# Side-chain swaps in a nanobody against ribonuclease VapC

The target is ribonuclease VapC from Actinomycetota, and the binder is a 125-residue nanobody.

Target sequence: MNDYVIDASALVLALAGKTKAADRLRARLPGMRRHAPHLIDAEVGNVLRRHELAGLISTREAETAVRVASLLIDDRYPHVGILARRAWTLRHAMTFYDALYVALASNLDIPLLTGDARLSRAPGLICQAELV

Starting binder: QVQLVETGGGLVQPGGSLRLSCTASGFTFSRRGMNWVRQAPGKGLEWLSGILGNGSTTYYADSVKGRFTISRDNAKNTLYLQMNSLQPDDTAVYFCAKKKRPTLDPEVTRENYIWGQGTQVTVSS

Computed backbone of the complex, before any changes:
Amino acid sequence: MNDYVIDASALVLALAGKTKAADRLRARLPGMRRHAPHLIDAEVGNVLRRHELAGLISTREAETAVRVASLLIDDRYPHVGILARRAWTLRHAMTFYDALYVALASNLDIPLLTGDARLSRAPGLICQAELV
Amino acid sequence: QVQLVETGGGLVQPGGSLRLSCTASGFTFSRRGMNWVRQAPGKGLEWLSGILGNGSTTYYADSVKGRFTISRDNAKNTLYLQMNSLQPDDTAVYFCAKKKRPTLDPEVTRENYIWGQGTQVTVSS
């Protein structure tokens, strides 16, 4: 079983992506245990909303993805206390939203799955990142 | 079963150098961060250095920064610690360690980490 922190960009790719990268990611899901801050649910909802409004996915696809999203996260973490404090230390290098995922991956000592190439290439990143 | 085996300890004069090795088995080495920790006689555990699974980022305690270098060879499942400018207060048993389970607890403890048997480093004139 391979543990990962997954961010909203990677989760939406798995839920609604129509590329070869999305197909490869979906094929990996059965062997994966996925971790995220509670924030993931709000972020995924917002990204799916934007995709529907832009015409990238249909209303039906968006509604299905919203329902399925919660089922794809095996462990959720409150983003107060230890996680928030660690994320705050990263505020000069990245957004607080990104910092929550990076801090979680660092503290758990597991890789971060992300669709964000800039994040995956960030110098001095305190976690291992994997671009999907 | 996870195993970590440290080697490379010994007796060295002040100002000298040693290179420690840690061979790992029982897990996917390249996916896991690794750490060096030491315990001096009569003292608690002191975290020294850490490295990400892919080797991209390294970390050092202030007490060893500039003198010690952590590295890894993922093809050989081996972690290294190059120790330079050794002083008598570096005398300790040195352990490599990995986090046992994904947890938010940042503390390096016997309970939260898997450890090797350790290798003795003695710095004395």

The site spans target strand residues including D3, Y4 and Y77, helix residues including R86, N107 and L108, and the loops D109 to P111 and G124 to Q128. Numbering is sequential along each chain and follows no antibody scheme.

All structures here are predicted, and the binding outcomes are computed from them, not measured. Each trial alters the parent, meaning the best design so far.

## Trial 1: P106->R

If P106->R were the only difference from the parent, would binding remain the same?

Prediction: No, it would decrease. The binder's P106, in CDR3, only grazes target I82, and the arginine variant has no reliable placement. So small a contact does not explain the drop.

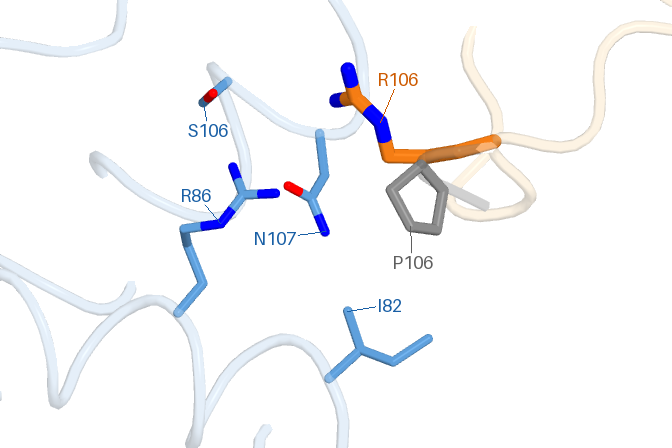
P106->R beside target I82, R86, S106 and N107, with the old side chain gray, the new one orange and target residues blue. Dashes in these pictures mark polar contacts in a single prediction; the text goes by what most predictions agree on, which may be fewer bonds.

## Trial 2: K99->A

Which direction does binding move with K99->A?

Prediction: Sharply downward. The binder's K99, in CDR3, hydrogen-bonds to the backbone of target N107. The variant finds no convincing fit, perhaps because alanine is too short to reach that part of the helix.

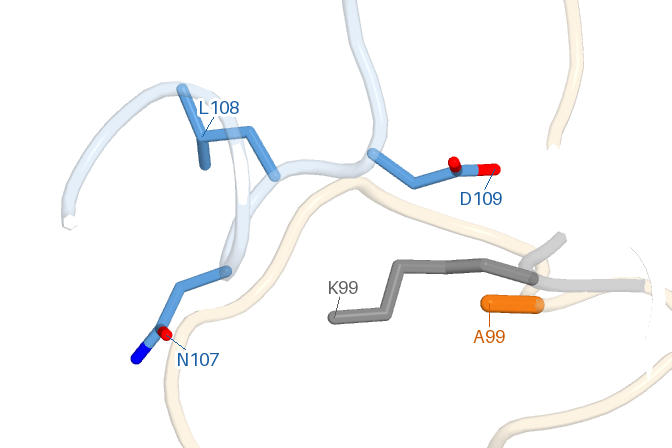
K99->A, laid onto the parent's pose, near target N107, L108 and D109.

## Trial 3: R32->H

With R32->H, would the binder hold the target more firmly?

Prediction: No, far less firmly. In the parent's CDR1, R32 forms a salt bridge with target D109. Histidine leaves the binding geometry uncertain, and its rigid, mostly uncharged ring may suit this spot poorly.

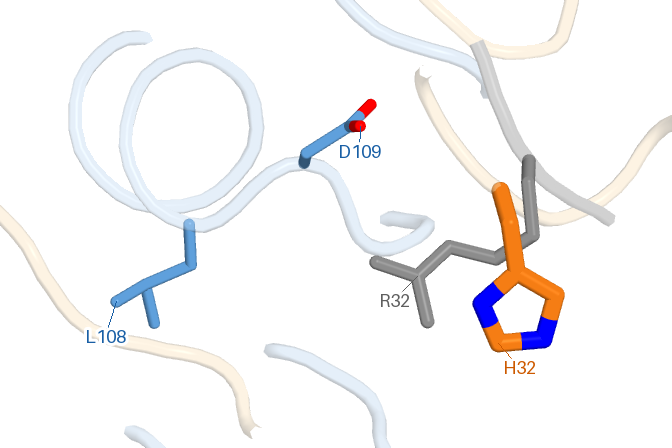
R32->H beside target L108 and D109.

## Trial 4: G53->T + T57->V

Does the G53->T + T57->V variant bind less or more avidly than the parent?

Prediction: Much less avidly. In the binder's CDR2, G53 brushes target Q128, and T57 hydrogen-bonds to the backbone of target L125. The variant cannot be placed with confidence. Threonine adds bulk where there was none and valine lacks a hydroxyl, so either swap could be responsible.

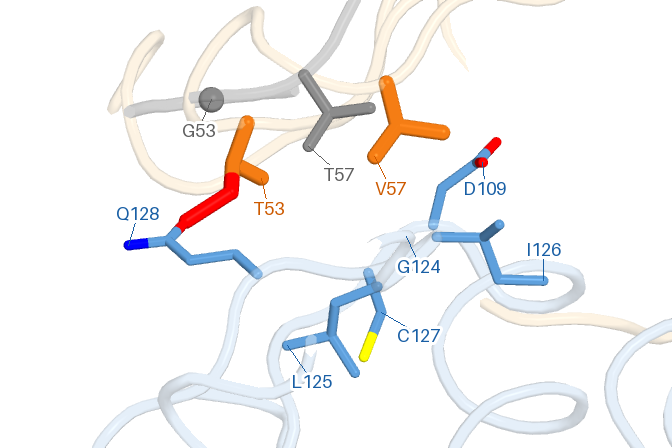
G53->T + T57->V with target D109 and G124 to Q128.

## Trial 5: K100->A

Would the K100->A variant bind better or worse than the parent?

Prediction: Better. Neither lysine nor alanine at this CDR3 position touches the target consistently, so contacts do not explain the gain. K100->A is carried forward.

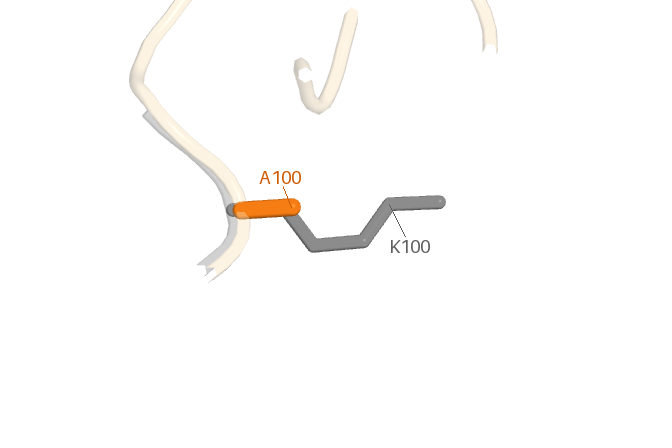
K100->A, with no target residue near enough to draw.

## Trial 6: R32->H + L52->S

If R32->H + L52->S were the only change to the parent, would binding remain the same?

Prediction: No, it would decrease greatly. The binder gives up the arginine that pairs with target D109 and the CDR2 leucine that rests against target I126 and C127. No dependable complex emerges. R32->H was already damaging alone, so serine's share is unclear.

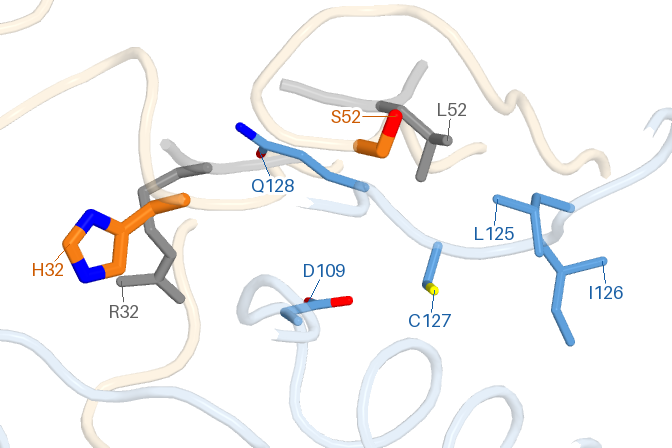
R32->H + L52->S with target D109 and L125 to Q128.

## Trial 7: P102->L

Which direction does binding move with P102->L?

Prediction: Upward. In CDR3, proline lies against target L108, while leucine keeps that contact and also reaches target D3. Elsewhere, binder L104 now meets target L108, and backbone-involving hydrogen bonds link binder S30 to target Q128 and binder R32 to target D109. A longer side chain and freer backbone may help the loops settle. P102->L joins the parent.

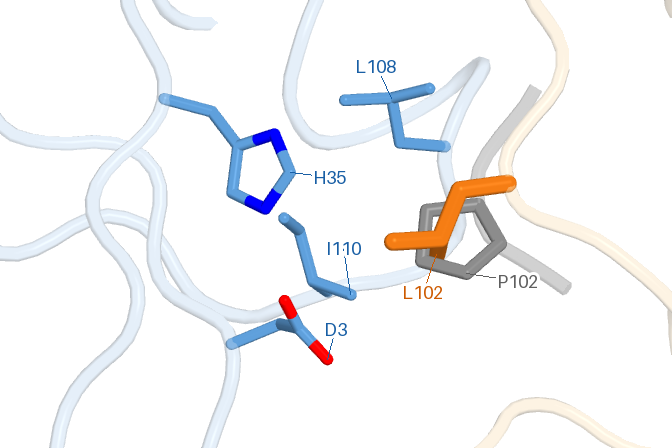
P102->L among target D3, H35, L108 and I110.

## Trial 8: S30->D + L52->W

Given S30->D + L52->W, would the binder grip the target more firmly?

Prediction: No, much less firmly. The parent's S30 has a backbone hydrogen bond with target Q128, and its L52 sits against target I126 and C127. The variant has no clear docking position. Tryptophan's bulk or aspartate's charge could be the cause.

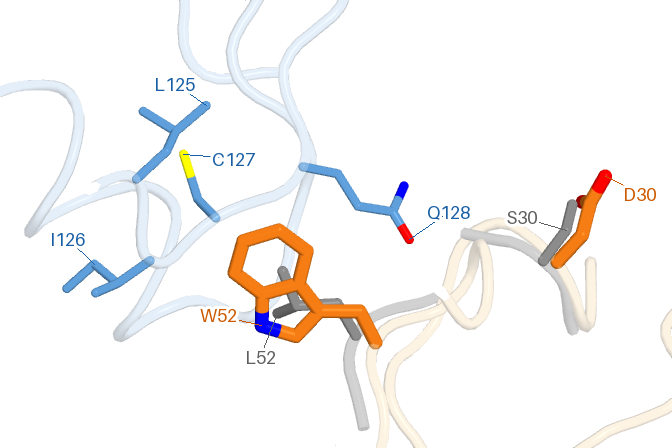
S30->D + L52->W beside target L125 to Q128.

## Trial 9: R32->N

Does the R32->N variant bind less or more avidly than the parent?

Prediction: About equally avidly. Asparagine only skims target D109 and Q128, giving up arginine's salt bridge and hydrogen bond to D109. Binder R31 also stops packing against target Y4. The salt bridge thus seems dispensable in this parent, and histidine's earlier cost may reflect shape more than charge. The parent keeps R32.

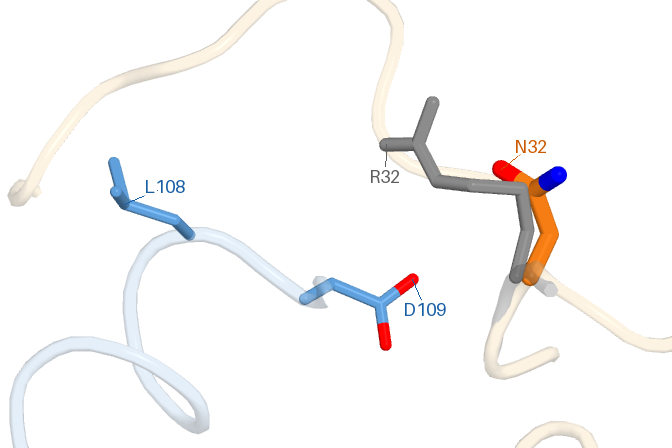
R32->N beside target L108 and D109.

## Trial 10: L52->S + L104->P

Would the L52->S + L104->P variant bind better or worse than the parent?

Prediction: Far worse. Binder L104 nestles against target Y77, L83 and L108 and makes a backbone hydrogen bond with target N107. Proline lacks both leucine's reach and its backbone NH, while serine offers little nonpolar surface to target I126 and C127. The variant has no trustworthy placement, and the two effects cannot be separated.

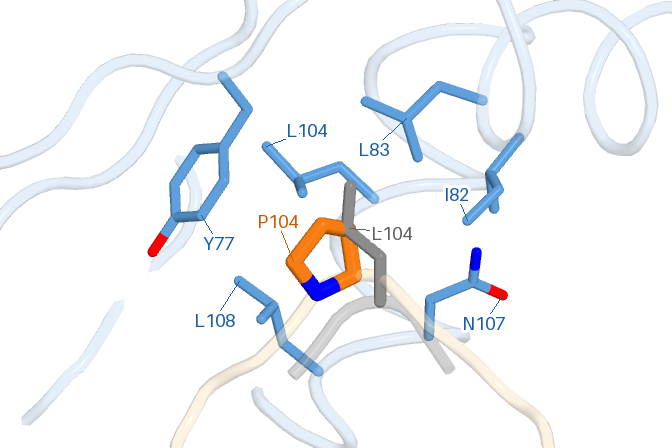
L104->P among target Y77, L83, N107 and L108.

## Trial 11: S30->G + N54->Y

If only S30->G + N54->Y distinguished a variant from the parent, would binding stay the same?

Prediction: No, it would fall steeply. Binder S30 and N54 both make backbone hydrogen bonds with target Q128, and N54 also leans on it. The variant's fit is unresolved. Glycine may loosen CDR1, or tyrosine may crowd the target loop.

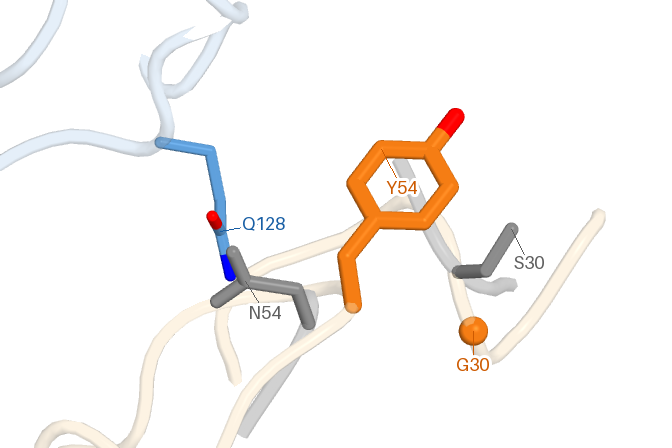
S30->G + N54->Y around target Q128.

## Trial 12: L52->M

Which way does binding move with L52->M?

Prediction: Steeply downward. Methionine touches target I126 and C127 just as leucine does, so the contacts do not account for the loss. Leucine's branched, less flexible shape may matter more than hydrophobicity alone.

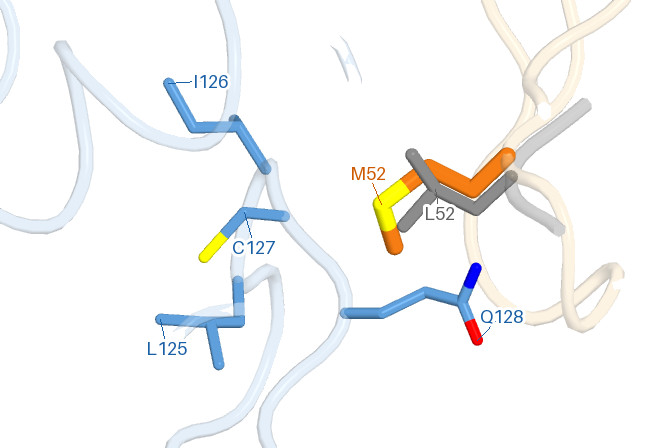
L52->M against target L125 to Q128.

## Trial 13: R31->Q + P106->R

With R31->Q + P106->R, would the binder hold on more firmly?

Prediction: Yes, more firmly. In CDR1, glutamine keeps arginine's hydrogen bond to target Y4 and contact with P111, but drops the packing against target N2 and Y4 and the bond to D3's backbone. Binder P106 had no consistent contact, whereas R106 lies along target R86 and N107, despite R86's like charge. Binder K99 trades its bond to target N107 for contact with L108, which binder L102 no longer touches.

P106->R alone hurt the starting design, so the gain could come from glutamine, from the pairing, or from arginine suiting the newer CDR3. Both swaps are carried forward.

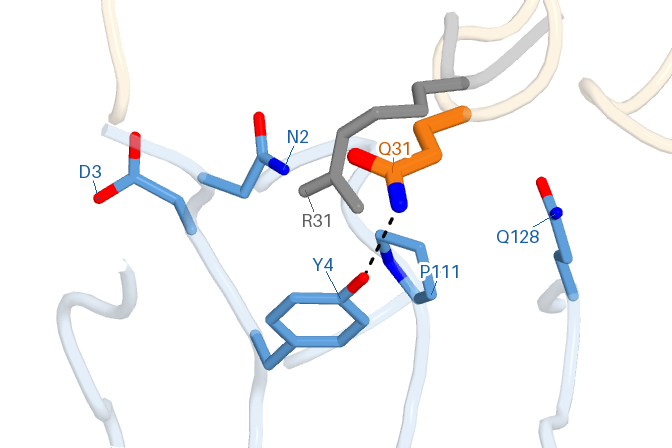
R31->Q among target N2, D3, Y4, P111 and Q128.

## Trial 14: L52->S

Does the L52->S variant bind less or more avidly than the parent?

Prediction: Far less avidly. Serine touches target Q128 instead of I126 and C127. Binder R32 loses both links to target D109, and binder S30 its bond to Q128. New contacts from binder Q31, G33 and T57 to target N2, D109 and I126, respectively, do not compensate. Leucine may therefore help position CDR1 as well as its own loop.

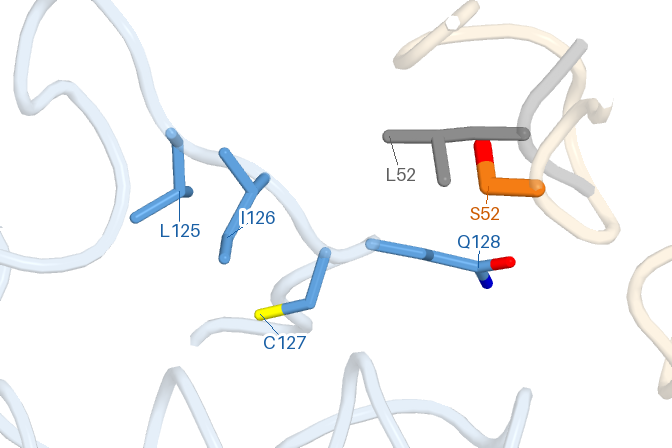
L52->S beside target L125 to Q128.

## Trial 15: G53->Y

Would the G53->Y variant bind better or worse than the parent?

Prediction: Much worse. Glycine scarcely meets target Q128, while tyrosine presses against both C127 and Q128. Binder L102 regains target L108, but binder S30 loses its bond to target Q128, and binder Q31 loses target Y4 and P111. The ring plausibly pushes CDR1 out of place.

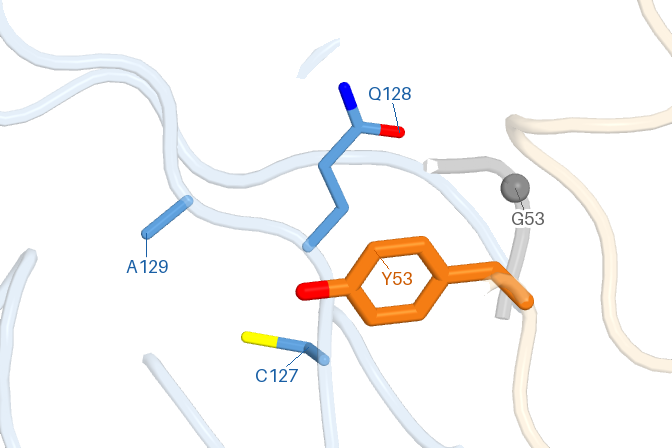
G53->Y beside target C127, Q128 and A129.

## The resulting design

The best design is that of trial 13, carrying R31->Q + K100->A + P102->L + P106->R. It is predicted to bind far better than the start, with moderate confidence in the modelled interface.

Final binder: QVQLVETGGGLVQPGGSLRLSCTASGFTFSQRGMNWVRQAPGKGLEWLSGILGNGSTTYYADSVKGRFTISRDNAKNTLYLQMNSLQPDDTAVYFCAKKARLTLDREVTRENYIWGQGTQVTVSS

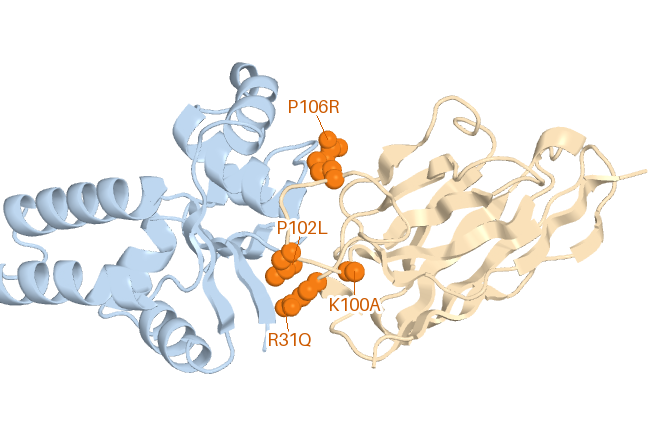
The final complex, with the target pale blue, the binder pale orange and side chains that differ from the start as orange spheres.

## What this target wants from a binder

Against the target loop from L125 to Q128, the predictions favor leucine at binder position 52 and glycine at 53, with binder S30, N54 and T57 supplying hydrogen bonds. In CDR1, they favor a hydrogen-bonding side chain at 31, facing target Y4, and arginine or asparagine at 32, facing target D109.

In CDR3, they favor lysine at 99 and leucines at 102 and 104, which together meet target D3, Y77, N107 and L108. Alanine is preferred to lysine at binder position 100, and arginine at 106 is supported only alongside the other retained swaps.

The swaps to avoid are serine or methionine at binder position 52, tyrosine at 53, histidine at 32 and alanine at 99. The losing swaps at 30, 54, 57 and 104, and tryptophan at 52, appear only in pairs, so their individual costs remain uncertain.